Side-chain changes in an antibody Fv directed at an AlpA family phage regulatory protein

The target, an AlpA family phage regulatory protein from Balneolaceae: MSNLNIIRIQDLADRLSVSRQTIWRLSKTDPNFPPKVRLTGQCVGFREQQVESWLESKTEAETEEVAA

The starting Fv: VH: EVQLVESGGGLVQPGGSLRLSCAASGFTIGDYIMHWVRQAPGKGLEWIGEIDSGGSRTNVHEKFKDRFTISVDKAKNSAYLQMNSLRAEDTAVYYCTRGPGPDLDDPYSLVWGQGTLVTVSS VL: DIQLTQSPSSLSASVGDRVTITCRASESIIEIGVNALQWYQQKPGKAPKLLIYAASSLQSGVPSRFSGSGSGTDFTLTISSLQPEDFATYYCQQDKSTSTFGQGTKLEIK

The predicted pose of the binder on its target:
């Protein structure tokens, strides 16, 4: 069963507890940030599955590399 | 063409009130987060606060919360800064600026008004 | 509030010089791996103009002689070869928590 839900930009900002400014910065600077989906001219968002995959990659990036 | 025009500045006595307007053209103001920023003569930039696209969220810096209120009138395509209990240190040029909108392709912080001068003096 | 301290407060330089301006934040301004730091240029009587966002990303239409670097708390704006139109005041700005600006750096002709 595939998840076809679209997360709107403000909803993503709210879920991540950041501003829309930070979502904009991520979209311009993080090469792994999910590609946007434009359904209509002003209807822009992200596929929920791609957001979840992106968040998984951020979680796994947290390591025990503690400098001695 | 996208433009912001501030108005409503002028000379006011300490303790007075003033309402600044920020008229938007070339875009729908209710789709964007709007900011107010000020600059005292010869001084740096100071952020005052922001309001989201529907007027349902405002965030005014603690320094100003008791005296300044930000609002939006979608019908007039304008944002407002209500300033009460004005002091001499509130003398500044006041700018409005356009923040994040509905599309991630929108320019970040590229649209500023020309500013309106408020002078608080006896 | 996150304080931003710029250094120097002013400097004099000649056309063709390499100029560096620093901005130090009172605490880290990284959000989800991205620095919430911008650099602006302001000329007298004009509104500020965005040069750099996310610490090091050059805004479209800004000359490549401008560059930004740094991460976390320490940031630098560099102008590699100063031009006559670059004499202005420069501000750093953070928007991780509310928004604050540095006090500004005035760049004057020597």
């Amino acid at each position: 069963m595939s998840n076809l839900n679209i997360i709107r930009i403000q909803d993503l900002a709210d879920r991540l507890s950041v501003s829309r400014q930070t979502i904009w910065r991520l979209s311009k600077t993080d090469p792994n940030f999910p590609p946007k989906v434009r359904l209509t001219g002003q209807c822009v968002g992200f596929r929920e599955q791609q957001v979840e995959s992106w968040l998984e990659s951020k979680t796994e990036a947290e390591t025990e590399e503690v400098a001695a | 063409e996208v433009q912001l025009v501030e108005s409503g500045g002028g000379l006011v006595q300490p303790g007075g009130s003033l309402r600044l307007s920020c008229a938007a053209s070339g875009f729908t103001i209710g789709d964007y987060i709007m900011h107010w920023v000020r600059q005292a003569p010869g001084k740096g930039l100071e952020w005052i606060g922001e309001i989201d696209s529907g007027g349902s969220r405002t965030n005014v810096h603690e320094k100003f919360k008791d005296r300044f209120t930000i609002s939006v009138d979608k019908a007039k395509n304008s944002a407002y800064l209500q300033m009460n209990s004005l002091r001499a240190e509130d003398t500044a040029v006041y700018y409005c600026t356009r923040g994040p909108g509905p599309d991630l392709d929108d320019p970040y912080s590229l649209v500023w008004g020309q500013g309106t001068l408020v002078t608080v003096s006896s | 509030d996150i304080q931003l301290t710029q250094s120097p407060s002013s400097l004099s330089a000649s056309v063709g010089d390499r100029v560096t301006i620093t901005c130090r934040a009172s605490e880290s301004i990284i959000e989800i791996g991205v620095n919430a730091l911008q650099w602006y240029q302001q000329k007298p009587g004009k509104a500020p103009k965005l040069l750099i966002y996310a610490a090091s990303s050059l805004q479209s239409g800004v000359p490549s002689r401008f560059s930004g670097s740094g991460s976390g708390t320490d940031f630098t704006l560099t102008i590699s070869s100063l031009q006559p139109e670059d004499f202005a005041t420069y501000y750093c700005q953070q928007d991780k928590s509310t928004s604050t600006f540095g006090q500004g750096t005035k760049l004057e002709i020597k």

The site is largely helical. Target Trp24 and Arg25 lie near its middle, with the nonpolar Ile9, Ile23 and Phe46 facing the heavy chain and Leu16, Leu26 and Trp54 facing the light chain. Lys36 and Arg38, in a target loop, meet acidic side chains of CDR-H3.

All structures and binding effects here are computed estimates that await experimental testing. Numbering is sequential along each chain, and residues without a heavy-chain or light-chain label belong to the target. Each mutant is made from and compared with the reference, the best design so far, which at first is the starting Fv.

Mutant 1. Note on heavy-chain Ser53Trp with Asp106Met: predicted binding goes down. The tryptophan in CDR-H2 lies against Gln10 and Arg20, where serine only grazed Arg20. In CDR-H3, however, the methionine lacks the hydrogen bond that the aspartate's backbone made to Trp24. That loss may outweigh the added packing, though the pair does not separate the effects. The reference stands.

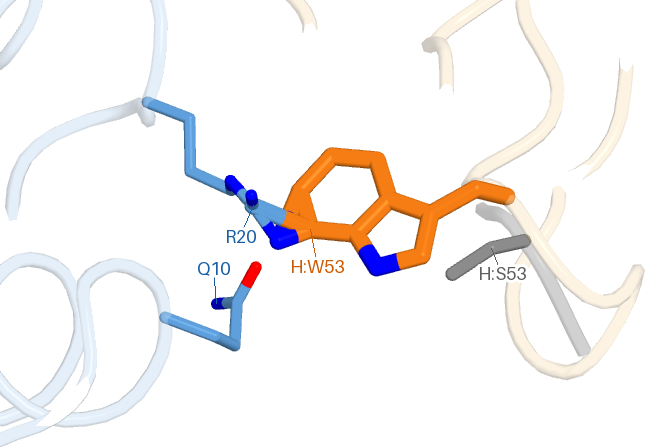
Heavy-chain Ser53Trp beside Gln10 and Arg20, with the old side chain gray, the new one orange and target residues blue. Dashes in these pictures mark polar contacts in a single prediction; only those that persist from model to model count as bonds in the text.

Mutant 2. Taken as a pair, heavy-chain Asp103Glu and light-chain Ser57Arg appear to disfavor binding in the model. The glutamate keeps the salt bridge to Arg38 and also pairs with Lys36, while the arginine in CDR-L2 hydrogen-bonds to the backbone of Lys28 and Thr29. These apparent gains do not explain the decline, and neither change is kept.

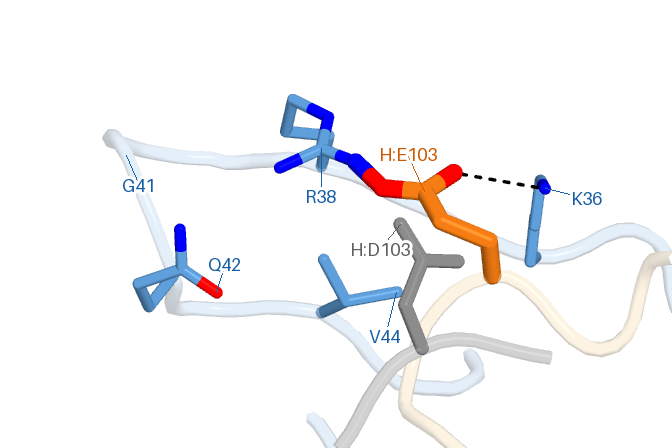
Heavy-chain Asp103Glu with Lys36, Arg38 and Val44.

Mutant 3. Following heavy-chain Leu104Tyr and light-chain Ala36Asn, predicted binding is reduced. The leucine had nestled among Ile9, Ile23, Trp24 and Phe46, and the alanine had brushed Arg25. The mutant cannot be placed reliably on the target, so its contacts are unknown. A larger, hydroxyl-bearing ring may suit that nonpolar pocket poorly, but the asparagine could also contribute. Both are discarded.

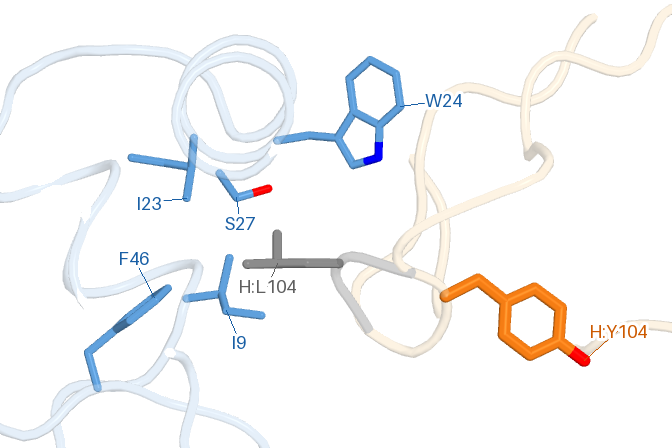
Heavy-chain Leu104Tyr, overlaid on the earlier design's pose, among Ile9, Ile23, Trp24 and Phe46.

Mutant 4. Note on heavy-chain Gly55Glu with light-chain Ile32Trp: predicted binding goes up. The glutamate reaches Gln10 from a CDR-H2 position that had no lasting contact. In CDR-L1, the tryptophan retains Leu16, Leu26 and Trp54, trades Val18 for Leu55, and hydrogen-bonds to the Leu16 backbone. An indole offers both a broad nonpolar face and a hydrogen-bond donor, which plausibly suits this patch, although either change may supply the gain. This mutant becomes the reference.

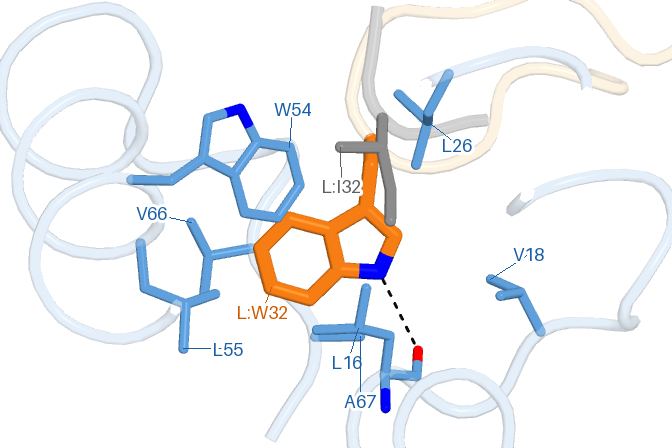
Light-chain Ile32Trp with Leu16, Val18, Leu26, Trp54 and Leu55.

Mutant 5. Taken together, heavy-chain Asp31Ser and Thr58Ile and light-chain Asp95Glu appear to favor binding in the model. Heavy-chain position 31 still only skims Arg20, and heavy-chain position 58 remains out of steady contact. The glutamate in CDR-L3, like the aspartate, rests against Gln21 and forms a salt bridge with Arg25. Its extra length might ease that pairing, but the contacts reveal no cause. All three changes enter the reference.

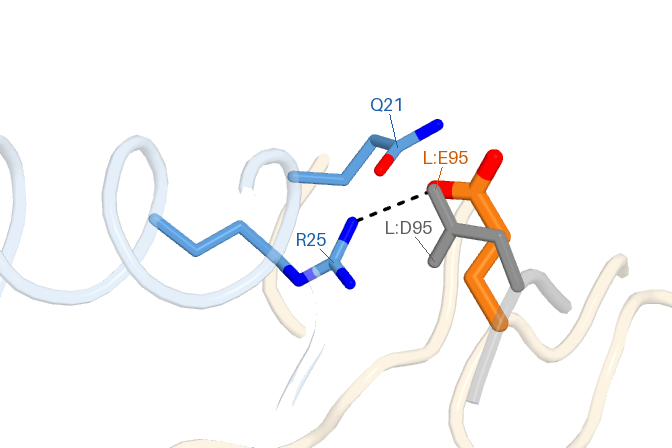
Light-chain Asp95Glu beside Gln21 and Arg25.

Mutant 6. Following heavy-chain Ser109Asn, predicted binding is essentially unaltered. Neither small polar side chain makes steady contact from this CDR-H3 position. The neighboring heavy-chain Tyr108 gains a hydrogen bond to Arg25 without evident benefit, and the reference keeps its serine.

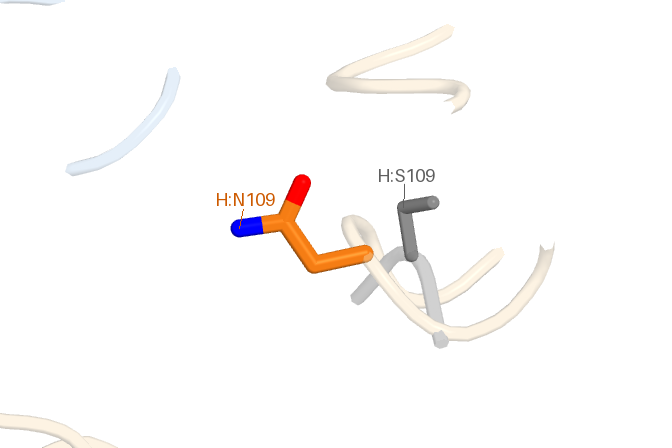
Heavy-chain Ser109Asn, with no target residue near enough to be drawn.

Mutant 7. Note on heavy-chain Ser31Phe and Tyr108Glu with light-chain Trp32Thr: predicted binding goes down sharply. The threonine keeps only Leu26 from the tryptophan's patch and loses the hydrogen bonds to Leu16 and Lys58. The glutamate scarcely reaches Trp24, where tyrosine lay against both Gln21 and Trp24. The phenylalanine adds contacts with Arg20 and Gln42, but these probably cannot offset so much lost packing. The reference stands.

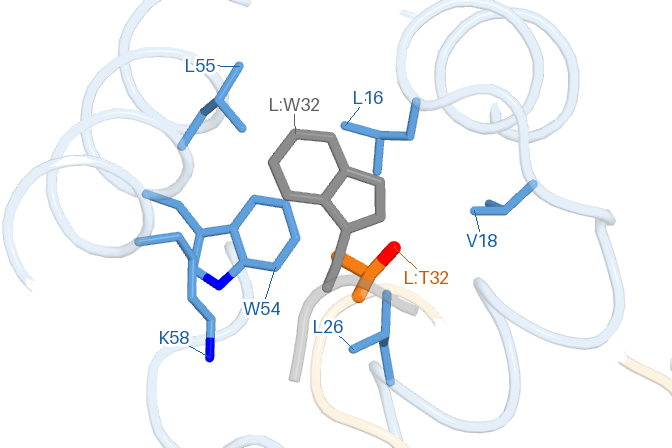
Light-chain Trp32Thr with Leu16, Leu26, Trp54, Leu55 and Lys58.

Mutant 8. Taken on its own, heavy-chain Asp105Glu appears to be roughly binding-neutral in the model. Aspartate forms salt bridges with Lys36 and Arg38, whereas glutamate pairs with Lys36 alone and lies along it. This basic loop seems to accept either length of acid here. The aspartate is retained.

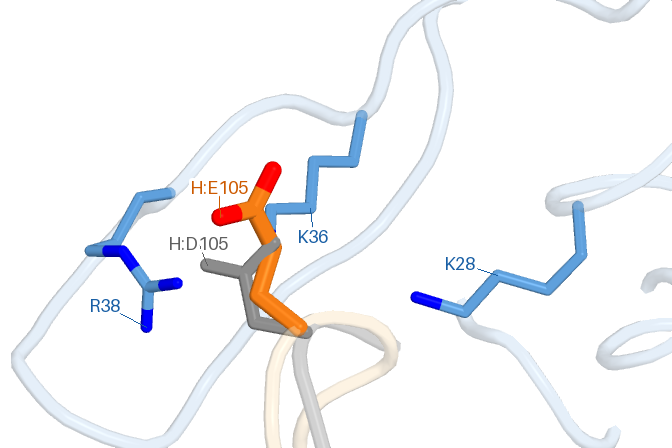
Heavy-chain Asp105Glu near Lys28, Lys36 and Arg38.

Mutant 9. Following heavy-chain Leu104Arg, predicted binding is greatly reduced. The arginine keeps Phe46 but leaves Ile9, stretching toward Ser27, Pro35 and Lys36 and hydrogen-bonding to the Pro34 backbone. Heavy-chain Asp105 also loses its salt bridge to Arg38. A long, positive side chain seems ill suited to a nonpolar pocket bordered by basic residues, and the leucine stays.

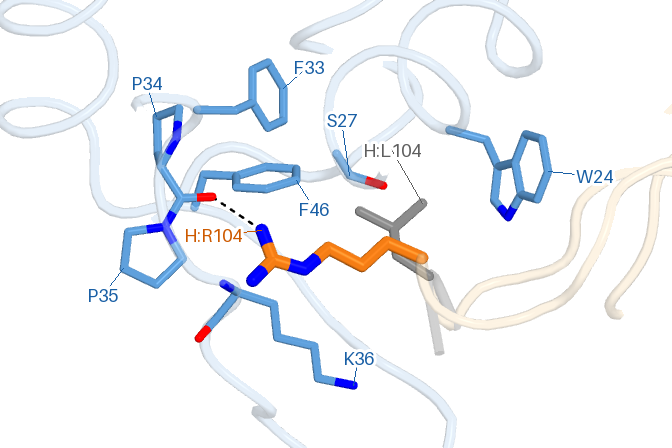
Heavy-chain Leu104Arg with Trp24, Ser27, Pro34, Pro35, Lys36 and Phe46.

Mutant 10. Note on heavy-chain Pro100Trp: predicted binding goes down steeply. Proline sits against Arg20 and Gln21, while tryptophan contacts Gln21 and Trp24. Hydrogen bonds vanish elsewhere, from heavy-chain His35 to Gln21 and from the backbones of heavy-chain Leu104 and Asp106 to Lys28 and Trp24. Replacing a compact, rigid residue with a bulky one probably shifts CDR-H3. The change is dropped.

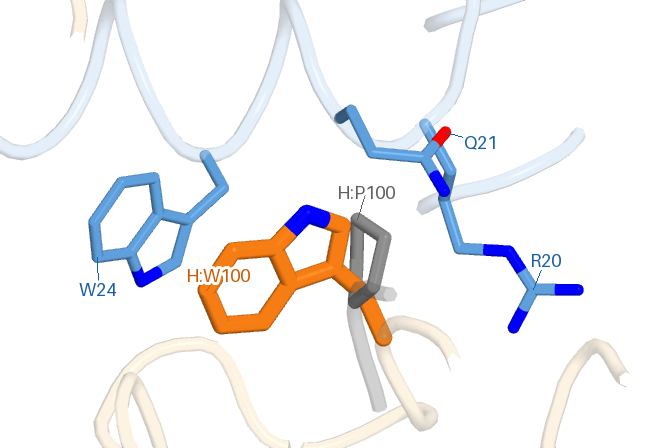
Heavy-chain Pro100Trp with Arg20, Gln21 and Trp24.

Mutant 11. Taken as a pair, heavy-chain Pro102Gly and Asp105Gly appear to disfavor binding in the model. The proline had only glancing contacts, most of which glycine keeps, but removing the aspartate forfeits the salt bridges to Lys36 and Arg38. The CDR-H3 backbone also loses its hydrogen bonds to Trp24 and Lys28. Lost charge and a more flexible loop may both contribute. The reference stands.

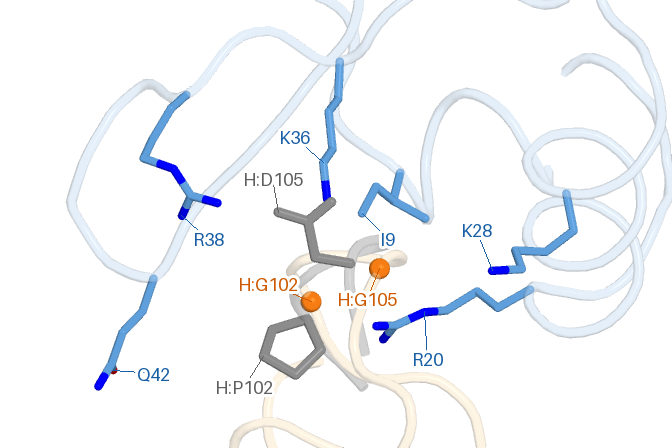
Heavy-chain Pro102Gly and Asp105Gly with Ile9, Arg20, Lys36 and Arg38.

Mutant 12. Following light-chain Ala36Val and Tyr53Asn, predicted binding is much reduced. The valine presses more closely on Thr22, and the asparagine hydrogen-bonds to Arg25. However, the framework tyrosine's packing against Trp24 and Lys28 is gone, as is the hydrogen bond from light-chain Trp32 to Lys58. The missing ring is a plausible cause, though the valine may share responsibility. Neither is kept.

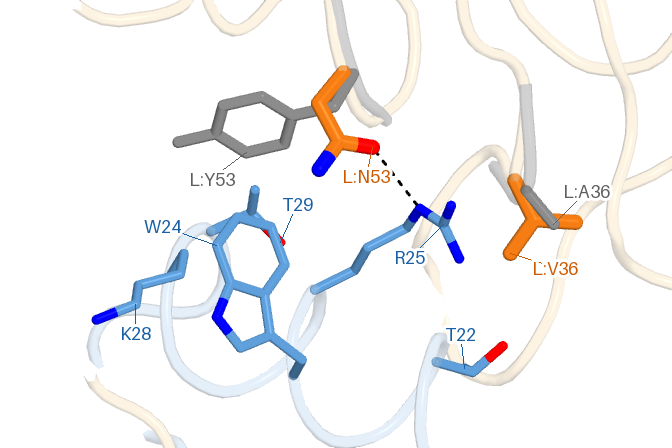
Light-chain Tyr53Asn and Ala36Val with Thr22, Trp24, Arg25 and Lys28.

Mutant 13. Note on heavy-chain Tyr108Met with light-chain Val34Pro: predicted binding goes down markedly. The methionine still meets Gln21 and Trp24, and the proline still meets Arg25 and Leu26, so the contacts leave the result unexplained. Proline restricts the backbone and might strain CDR-L1, but the pair cannot establish this. The reference stands.

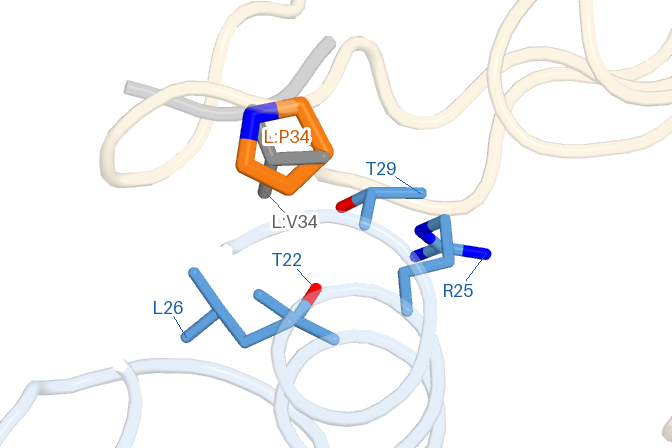
Light-chain Val34Pro with Thr22, Arg25, Leu26 and Thr29.

Mutant 14. Taken on its own, heavy-chain Tyr108Ile appears to favor binding in the model. Isoleucine has the same partners as tyrosine, Gln21 and Trp24, so an aromatic ring is evidently dispensable here. A compact, branched side chain may fit them more snugly, although the contacts do not show why. This mutant becomes the reference.

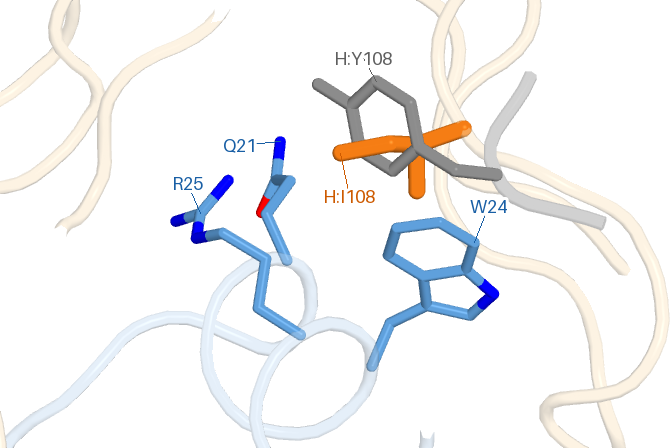
Heavy-chain Tyr108Ile with Gln21, Trp24 and Arg25.

Mutant 15. Following heavy-chain Leu104Gly and light-chain Glu95Arg, predicted binding is severely reduced. Glycine leaves the pocket of Ile9, Ile23, Trp24 and Phe46 unfilled, making only a backbone hydrogen bond to Trp24. The arginine replaces the salt bridge to Arg25 with a like charge. Heavy-chain Asp105 also lets go of Lys36 and Arg38, and heavy-chain Glu50 of Gln21. Either change could be costly, and both are discarded.

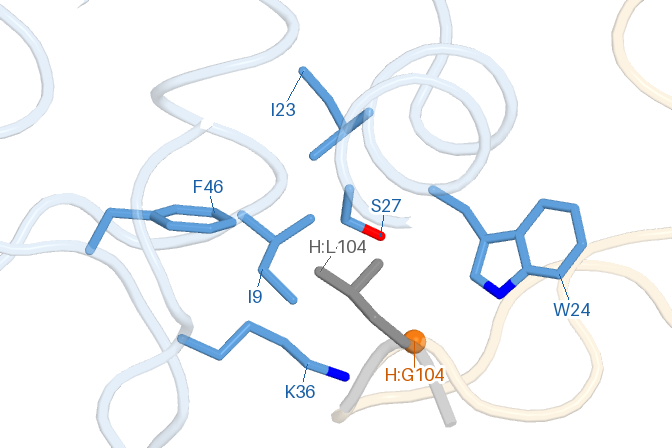
Heavy-chain Leu104Gly with Ile9, Ile23, Trp24 and Phe46.

Mutant 16. Note on light-chain Tyr53Arg: predicted binding goes down sharply. Arginine keeps contact with Trp24 but not Lys28, and light-chain Trp32 again loses its hydrogen bond to Lys58. Positive charge near Lys28 may be unwelcome, but the similar result with asparagine in mutant 12 suggests that the tyrosine ring itself matters. The tyrosine stays.

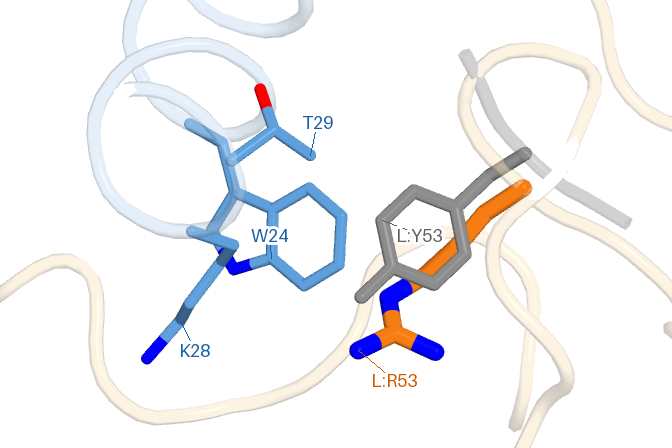
Light-chain Tyr53Arg with Trp24, Lys28 and Thr29.

Mutant 17. Taken on its own, light-chain Val34Leu appears to disfavor binding in the model. Leucine retains Arg25 and Leu26 and adds Thr29, which light-chain Tyr53 now also touches. The added contacts do not account for the decline, but together with mutant 13 the result suggests a preference for valine's shape. The reference stands.

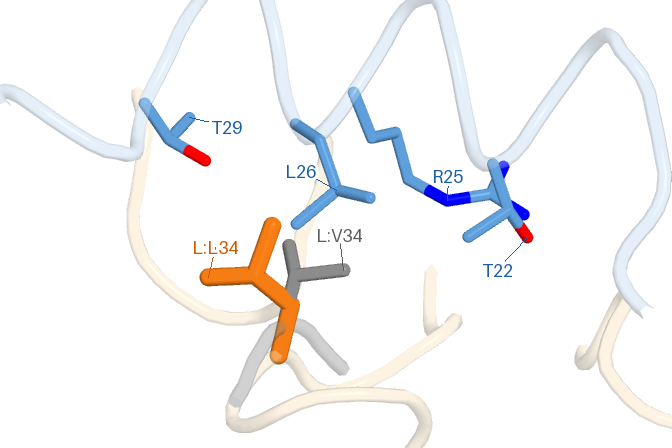
Light-chain Val34Leu with Arg25, Leu26 and Thr29.

The best design overall is mutant 14, which carries heavy-chain Asp31Ser, Gly55Glu, Thr58Ile and Tyr108Ile and light-chain Ile32Trp and Asp95Glu. It is predicted to bind far better than the starting Fv, and its interface is modelled with confidence.

Its sequences are: VH: EVQLVESGGGLVQPGGSLRLSCAASGFTIGSYIMHWVRQAPGKGLEWIGEIDSGESRINVHEKFKDRFTISVDKAKNSAYLQMNSLRAEDTAVYYCTRGPGPDLDDPISLVWGQGTLVTVSS VL: DIQLTQSPSSLSASVGDRVTITCRASESIIEWGVNALQWYQQKPGKAPKLLIYAASSLQSGVPSRFSGSGSGTDFTLTISSLQPEDFATYYCQQEKSTSTFGQGTKLEIK

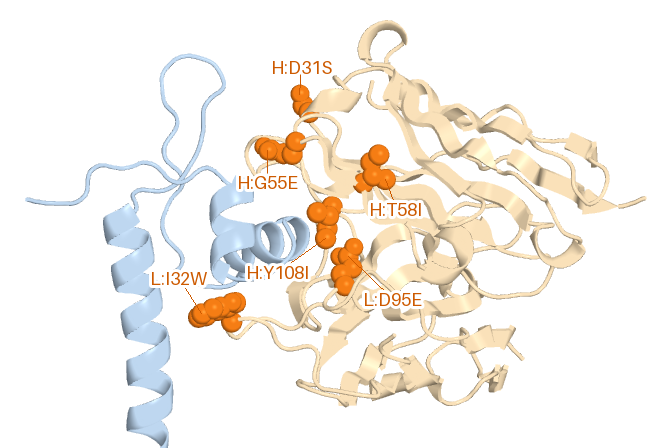
The whole final complex, with the target pale blue, the Fv pale orange and side chains that differ from the start as orange spheres.

The predictions favor a binder that surrounds Trp24 with well-fitted packing: leucine at heavy-chain 104 in the pocket shared with Ile9, Ile23 and Phe46, isoleucine at heavy-chain 108, and tyrosine at light-chain 53, which also covers Lys28. Proline at heavy-chain 100 appears to hold CDR-H3 in place. In CDR-L1 they favor valine at light-chain 34 and, on the evidence of combined changes only, tryptophan at light-chain 32 against Leu16, Leu26, Trp54 and Leu55.

The target's basic residues are best met by acids, at heavy-chain 103 and 105 for Lys36 and Arg38 and at light-chain 95 for Arg25. The models argue against arginine at heavy-chain 104 or light-chain 53, bulk at heavy-chain 100, and stripping the central CDR-H3 side chains back to glycine. Extra contacts alone are a poor guide, since several mutants gain them while predicted binding falls.